# Mutating a minibinder against RimM

The target was ribosome maturation factor RimM from Bacteroidia.

Target sequence: MITKSDLLKIGSLAKPHGVSGEILIRILPELIDHDPDPEFLFLDLHGGLVPFEVQSLRIRNSGDLLVILDRLDSEEKVRKLQGAEIYIDPQEIGEPPANDLFNYAALKGYKVIDSKFGEIGVVKSVAEIKNNPVLELEHQGSEVLIPFHEHFITSVDRKSRTIHLETPEGLIDLYLQ

Starting binder sequence: SVEEKKEYVIEIFKKYGVAPKFEKLYKALGRINPKLSEEEILETSKTMVFLRAEFLGEEIEEQ

Here is the predicted structure of the unmutated complex.
């Protein structure tokens, strides 16, 4: 017997989207930074969990999902199911790229690669300056401080333990002289 | 063996009129709760497919 306790609730079916047959799935706020890749969505319909195979999936900038589901091929069918809570296999939620936001110390040891200058160093520590996280690293004997902020950090790859930077012109130059 | 269990499940689907076209669902449920017996996974798969057909207004196949 499969119950909701075997699954992870990720959100709800919101509405039909556009004319391509896509359906908008509203994602729970705590899961927005995840990278889900589910094979099935399980909709909680009052009679039980109902499976729909995912035909395609893309993630909006908001973090919500746009999906095409097998057998949900008309606006009428989708509207009938609006508001249904959606569950997936917990193993398919993916690892959140922002999970380390609560523990910046975990970034110690990550390689830092700049889009212009390439590999510039390894994170020695993460400090707080005026309540903002700042990466501390050493490059060619000099201390380099990089704000951990979306203006500078383009990605954090936990698998390779790598942080990618795209900084404003002149910022890294100041340290590299 | 895994192959023997797989063949048994396919035979059960055929016997009760549920085609093995739900093989993906069957495998997914086994991964979600590996403690379930093959028969429990089969019954859950049939129930879920039956409920889906009811909500979509599709014809329900006999088991």
């Amino acid at each position: 017997m499969i119950t909701k306790s075997d699954l992870l609730k990720i959100g709800s079916l919101a509405k039909p989207h556009g004319v391509s047959g896509e359906i908008l799935i509203r994602i729970l706020p705590e899961l927005i930074d995840h990278d889900p890749d589910p094979e099935f969505l399980f909709l909680d319909l009052h009679g039980g969990l109902v499976p729909f195979e995912v035909q395609s999936l893309r993630i909006r900038n908001s973090g919500d999902l746009l999906v095409i589901l097998d057998r949900l091929d008309s606006e009428e069918k989708v509207r009938k199911l609006q508001g249904a809570e959606i569950y997936i296999d917990p193993q398919e939620i993916g690892e959140p790229p922002a999970n380390d936001l609560f523990n910046y110390a975990a970034l110690k040891g990550y390689k830092v690669i700049d889009s212009k200058f390439g590999e510039i160093g390894v994170v020695k520590s993460v400090a707080e300056i005026k309540n903002n996280p700042v990466l501390e690293l050493e490059h060619q004997g000099s201390e380099v401080l990089i704000p951990f902020h979306e203006h500078f950090i383009t990605s954090v790859d936990r698998k390779s333990r790598t942080i990618h930077l795209e900084t404003p012109e002149g910022l890294i130059d100041l340290y590299l002289q | 063996s895994v192959e023997e269990k797989k063949e048994y499940v396919i035979e059960i689907f055929k016997k009760y009129g549920v085609a093995p076209k739900f093989e993906k669902l069957y495998k997914a449920l086994g991964r979600i709760n590996p403690k379930l017996s093959e028969e429990e996974i089969l019954e859950t798969s049939k129930t879920m497919v039956f409920l889906r057909a009811e909500f979509l207004g599709e014809e329900i196949e006999e088991q």

All structures and binding outcomes here are computational predictions, and none has been measured.

## Round 1: Ile32Thr, Phe55Tyr and Leu56Tyr

The combination of Ile32Thr in binder helix 2 with Phe55Tyr and Leu56Tyr in helix 3 was predicted to be strongly deleterious relative to the starting design. Ile32 had nestled among target Ile2, Asp6, Leu7, Phe42 and Asp89. Phe55 had rested on target Leu45 and Val50, and Leu56 on target Phe52, Arg71 and Lys77. The mutant could not be placed reliably on the target. Threonine offers less hydrophobic surface and both tyrosines add bulk, but their effects could not be separated.

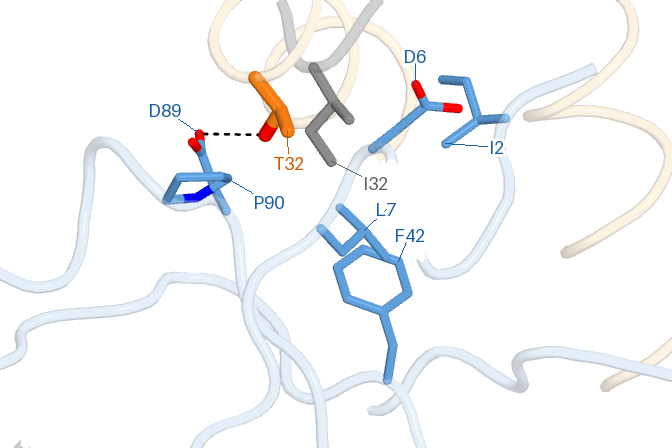
Binder Ile32Thr near target Ile2, Asp6, Leu7, Phe42 and Asp89, with the old side chain gray, the new one orange and target residues blue. Throughout, dashed lines are the polar contacts of just the one model drawn; the discussion ignores those that don't recur across predictions.

## Round 2: Leu25Gly

With Leu25Gly in helix 2, the modelled interface deteriorated sharply. The leucine had covered a hydrophobic patch formed by target Phe40, Phe42 and Pro51, and no dependable binding mode emerged without it. Glycine probably left that patch uncovered and may also have loosened the helix.

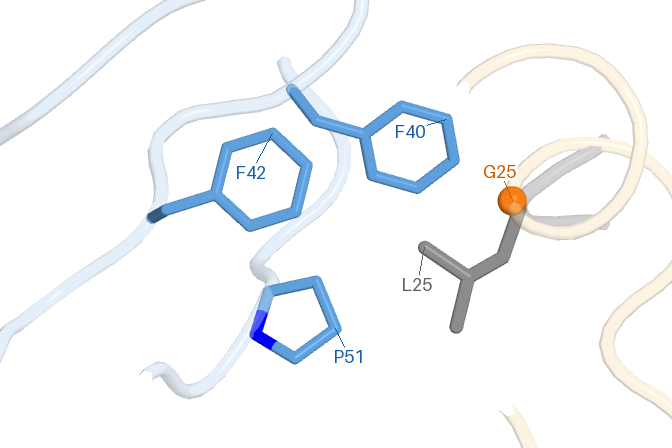
Binder Leu25Gly beside target Phe40, Phe42 and Pro51.

## Round 3: Met48Leu

Met48Leu in helix 3 was predicted to be deleterious. The methionine had reached target Ile2, Phe42 and Pro51, whereas the mutant's placement was uncertain. Leucine is also hydrophobic, so the likely difficulty was its shorter, branched shape.

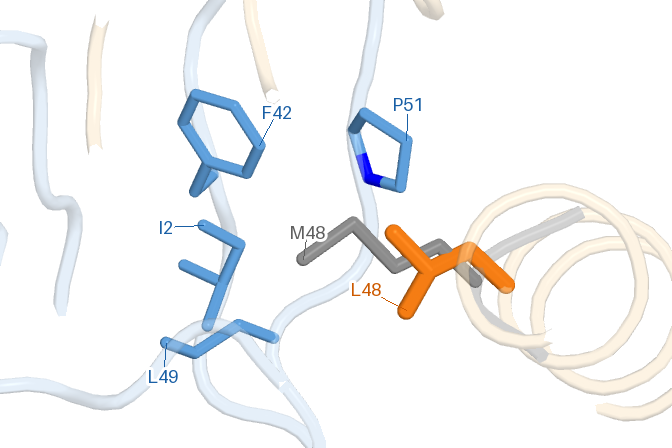
Binder Met48Leu among target Ile2, Phe42, Leu49 and Pro51.

## Round 4: Met48Tyr

The modelled interface also deteriorated with Met48Tyr. No trustworthy arrangement showed whether the ring could take over the contacts with target Ile2, Phe42 and Pro51. Together, the two substitutions suggested that this site suited a slender, flexible chain better than a branched or aromatic one.

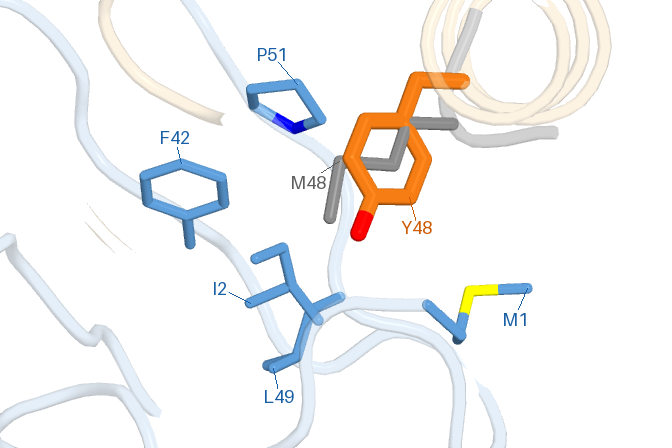
Binder Met48Tyr with target Ile2, Phe42, Leu49 and Pro51.

## Round 5: Leu36Glu

Leu36Glu, in the loop between helices 2 and 3, was predicted to be neutral and was not kept. The leucine had lain against target Met1 and Ile2. Glutamate still touched Met1 and hydrogen-bonded to its backbone, while binder Asn33 picked up contact with target Ile2. These gains may have balanced the loss of the leucine.

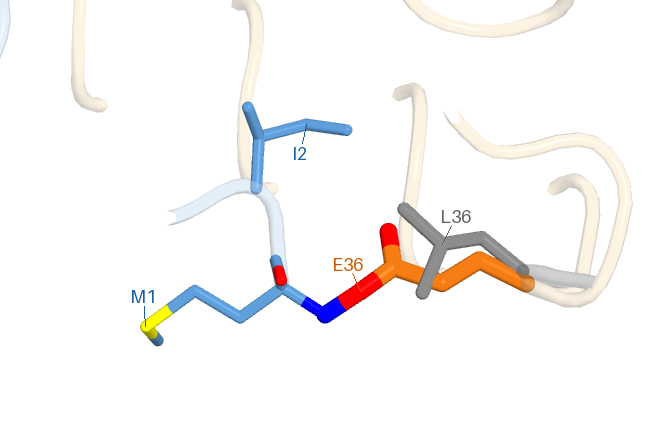
Binder Leu36Glu next to target Met1 and Ile2.

## Round 6: Leu36Thr

At the same loop position, Leu36Thr was predicted to be deleterious. Threonine only grazed target Met1 and Ile2, and binder Met48 lost its contact with Ile2. Binder Asn33 now met target Ile2 and binder Glu40 hydrogen-bonded to the backbone of target Met1, apparently without making up the difference. Threonine may have lacked the reach of leucine or glutamate.

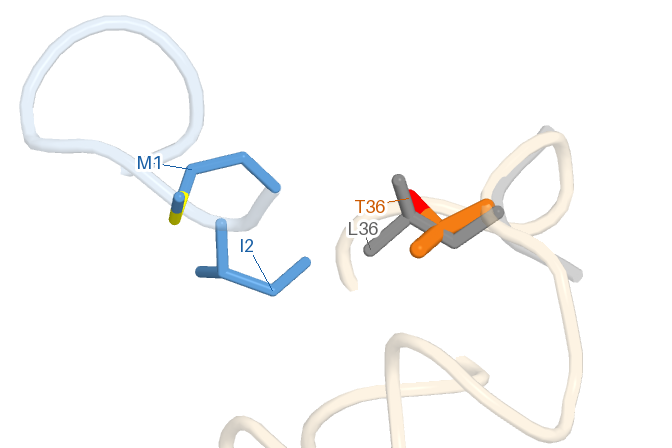
Binder Leu36Thr next to target Met1 and Ile2.

## Round 7: Leu51Phe

Leu51Phe in helix 3 left the modelled interface about as good as that of the running best, still the starting design. Leucine had only brushed target Gly47, Gly48 and Val50, and phenylalanine skimmed Val50 alone. The larger ring seemed to find no additional surface to cover.

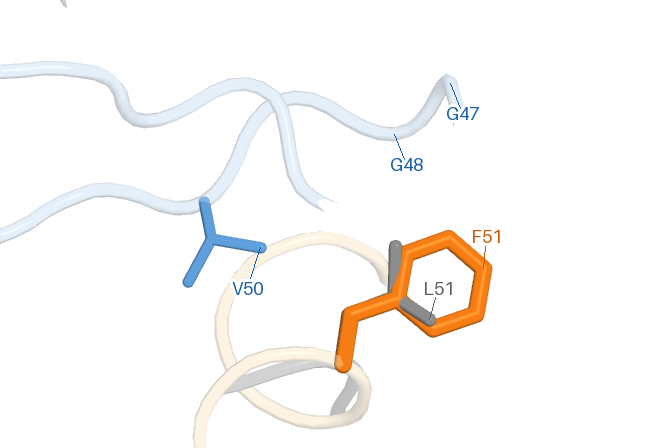
Binder Leu51Phe near target Gly47, Gly48 and Val50.

## Round 8: Asn33Leu, Leu36Asp and Leu56Phe

The loop mutations Asn33Leu and Leu36Asp, together with Leu56Phe in helix 3, were predicted to be neutral and were not carried forward. Leu33 kept the contact with target Asp6 and added target Ile2, whereas Asp36 hardly reached target Met1. Phe56 stayed against target Phe52 and Arg71 but lost Lys77.

Elsewhere, binder Leu29 and Ile32 lost contact with target Ile2, and binder Arg52 traded its packing against target Phe52 for a salt bridge to target Asp70. Gains and losses may have cancelled, so the individual mutations were not necessarily neutral.

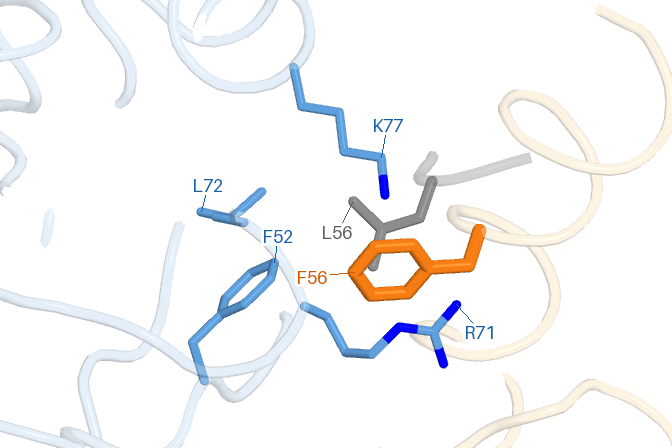
Binder Leu56Phe with target Phe52, Arg71, Leu72 and Lys77.

## Round 9: Leu56Trp

Leu56Trp caused the modelled interface to deteriorate. Leucine had fitted against target Phe52, Arg71 and Lys77, but the tryptophan variant had no well-defined position on the target. Its large indole ring may have been too bulky for this site.

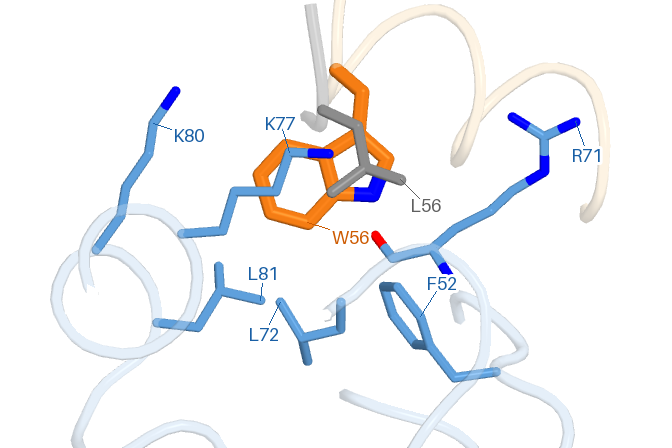
Binder Leu56Trp near target Phe52, Arg71, Lys77, Lys80 and Leu81.

## Round 10: Leu51Gln

Leu51Gln was predicted to be neutral, so the starting design remained the running best. Leucine's faint contacts with target Gly47, Gly48 and Val50 disappeared, and glutamine formed no lasting ones. In this design, position 51 appeared to contribute little, whether aliphatic, aromatic or polar.

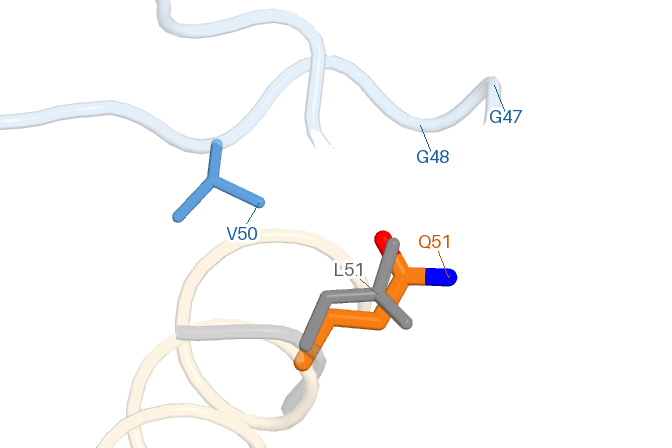
Binder Leu51Gln near target Gly47, Gly48 and Val50.

## Round 11: Phe55Val

With Phe55Val in helix 3, the modelled interface improved, and this variant became the running best. Phenylalanine had contacted target Leu45 and Val50, with a backbone hydrogen bond to target Lys80. Valine instead sat against target Leu45 and Leu81, while binder Leu51 settled onto target Gly47 and Gly48. The smaller hydrophobic side chain may have let the helix approach more closely.

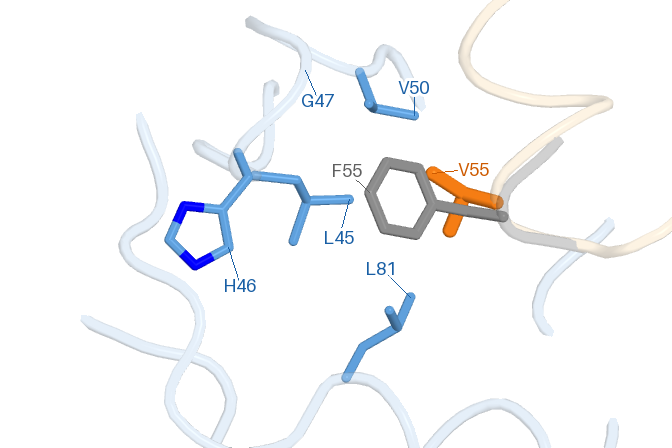
Binder Phe55Val among target Leu45, Gly47, Val50 and Leu81.

## Round 12: Leu56Tyr

Added to the Val55 design, Leu56Tyr was predicted to be strongly deleterious. Leucine had leaned on target Phe52 and Arg71, and the mutant yielded no reliable complex. As with tryptophan, crowding was a plausible cause. Phenylalanine had been tolerated in round 8, which might implicate tyrosine's hydroxyl, although that design differed at other positions too.

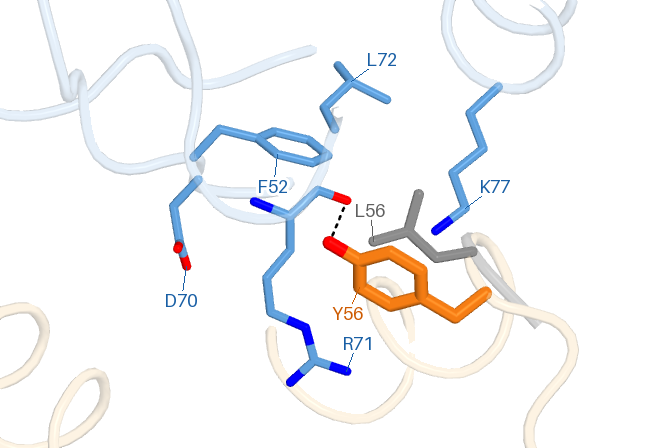
Binder Leu56Tyr beside target Phe52, Asp70, Arg71 and Lys77.

## Round 13: Ala28Gly

The modelled interface deteriorated greatly with Ala28Gly in helix 2. Alanine's methyl group had rested on target Phe40, and glycine made no consistent contact. As at position 25, lost hydrophobic packing and a more flexible helix could both have contributed.

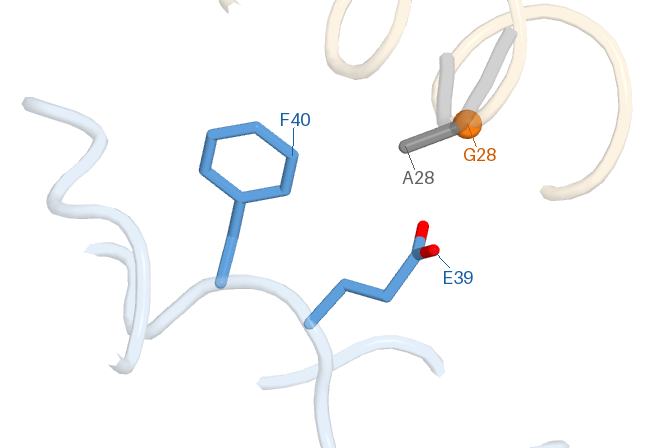
Binder Ala28Gly beside target Glu39 and Phe40.

## Round 14: Leu51Asn

Leu51Asn was predicted to be strongly beneficial and joined Val55 in the running best. Leucine had been lying against target Gly47, Gly48 and Val50, whereas asparagine only lightly touched Gly47, Leu49 and Val50. Salt bridges appeared from binder Lys21 to target Glu53 and from binder Arg52 to target Asp70, and binder Met48 reached target Leu49. Arg52 also lost its packing against target Val50 and Phe52 and its hydrogen bond to the backbone of target Pro51.

Asparagine's own contacts did not explain so large a gain, which may have come from a shift in how the binder sat. Glutamine had been tried only alongside Phe55, so the two amides could not be compared directly.

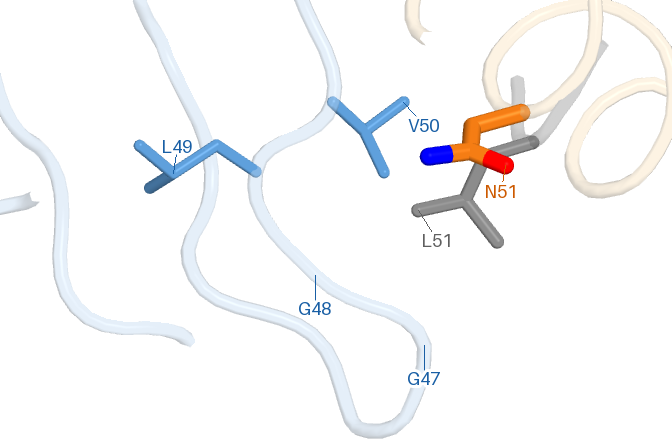
Binder Leu51Asn with target Gly47, Gly48, Leu49 and Val50.

## Round 15: Lys21Leu, Thr44Ser and Arg52Phe

When Lys21Leu in helix 2 was combined with Thr44Ser and Arg52Phe in helix 3, the modelled interface improved, and all three entered the running best. Position 21 gave up salt bridges to target Glu53 and Asp70 for contact with target Phe40. Ser44 preserved threonine's packing against target Ile2 and added a hydrogen bond to its backbone. Binder position 52 lost its salt bridge to target Asp70, and the new ring lay against target Pro51, Phe52 and Arg71.

In addition, binder Lys24 gained packing against target Glu53, binder Asn51 hydrogen-bonded to the backbone of target Leu49, and binder Leu56 lost contact with target Phe52. Hydrophobic packing and backbone hydrogen bonds may have outweighed the lost charge pairs, but no single mutation could be credited.

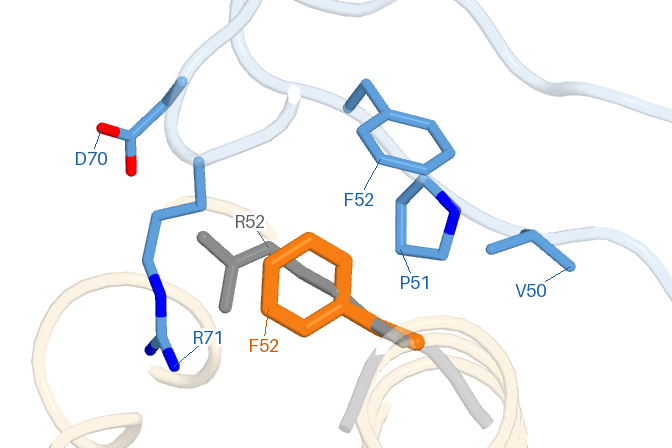
Binder Arg52Phe among target Val50, Pro51, Phe52, Asp70 and Arg71.

## Round 16: Ala28Leu

Ala28Leu was predicted to be neutral and was not retained. Leucine extended alanine's contact with target Phe40 to Phe42 and Asp89. However, binder Arg31 lost its salt bridge to target Glu39, and binder Ile32 lost contact with target Phe42. The larger side chain seemed to gain its contacts at its neighbors' expense.

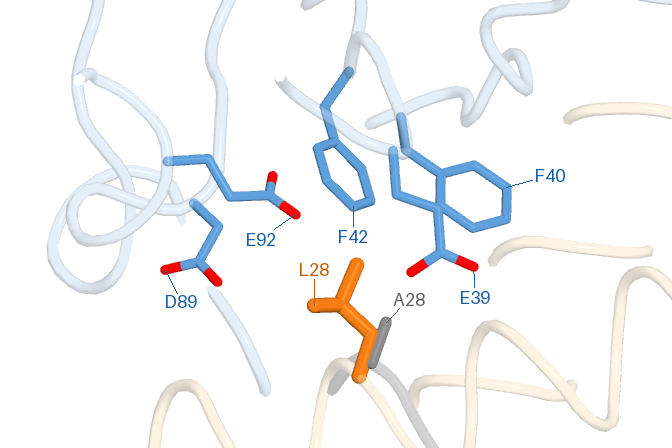
Binder Ala28Leu near target Glu39, Phe40, Phe42 and Asp89.

## Round 17: Glu58Arg

With Glu58Arg, in the loop after helix 3, the modelled interface neither improved nor deteriorated, and the running best kept Glu58. The glutamate had formed a salt bridge with target Arg71 in the starting design but by now scarcely touched it. Arginine put a like charge near Arg71, while the backbone of binder Gly17 gained a hydrogen bond to that residue. These effects may have been small or may have offset each other.

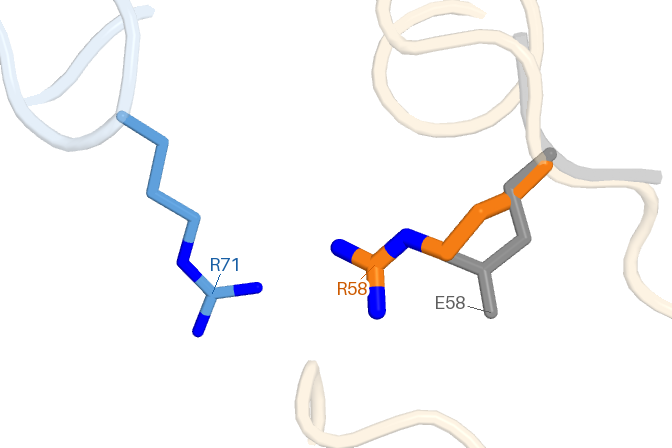
Binder Glu58Arg near target Arg71.

## The resulting design

The best design overall came from round 15 and carried Lys21Leu, Thr44Ser, Leu51Asn, Arg52Phe and Phe55Val. Its interface was modelled with confidence and was predicted to be much better than that of the starting design.

Final binder sequence: SVEEKKEYVIEIFKKYGVAPLFEKLYKALGRINPKLSEEEILESSKTMVFNFAEVLGEEIEEQ

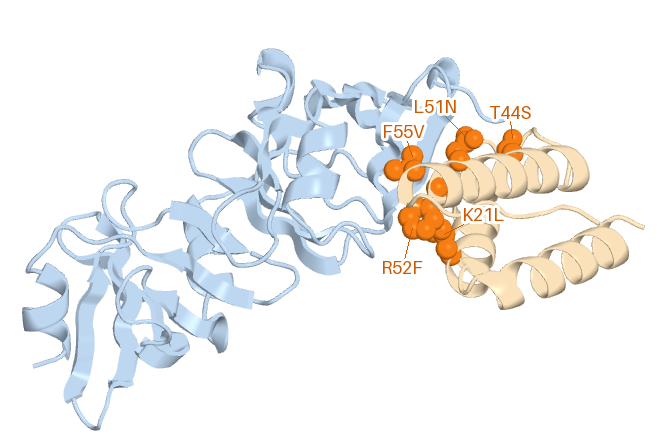
The whole final complex, with the target pale blue, the binder pale orange and the side chains that differ from the start as orange spheres.

## What this target wants from a binder

The predictions favored hydrophobic coverage of target Phe40, Phe42, Pro51 and Ile2. On binder helix 2, this came from aliphatic side chains at Leu21, Leu25, Ala28, Leu29 and Ile32, with alanine sufficient at position 28. Alongside them, binder Lys24 and Arg31 formed salt bridges to target Glu53 and Glu39, respectively. In the binder's loop, position 36 favored a side chain long enough to reach target Met1, such as leucine or glutamate.

On binder helix 3, the predictions favored a flexible methionine at 48, a compact valine at 55 and a leucine at 56. With Val55 present, the small polar Asn51 was strongly preferred over leucine. Binder Ser44, hydrogen-bonded to the target backbone, and the aromatic binder Phe52 were supported only as a set with Leu21.

The predictions argued against glycine at binder positions 25 and 28, threonine at 36, leucine or tyrosine at 48, and tyrosine or tryptophan at 56. Overall, they favored side chains matched in size and shape to their sites, and no single mutation to a bulkier residue improved the modelled interface.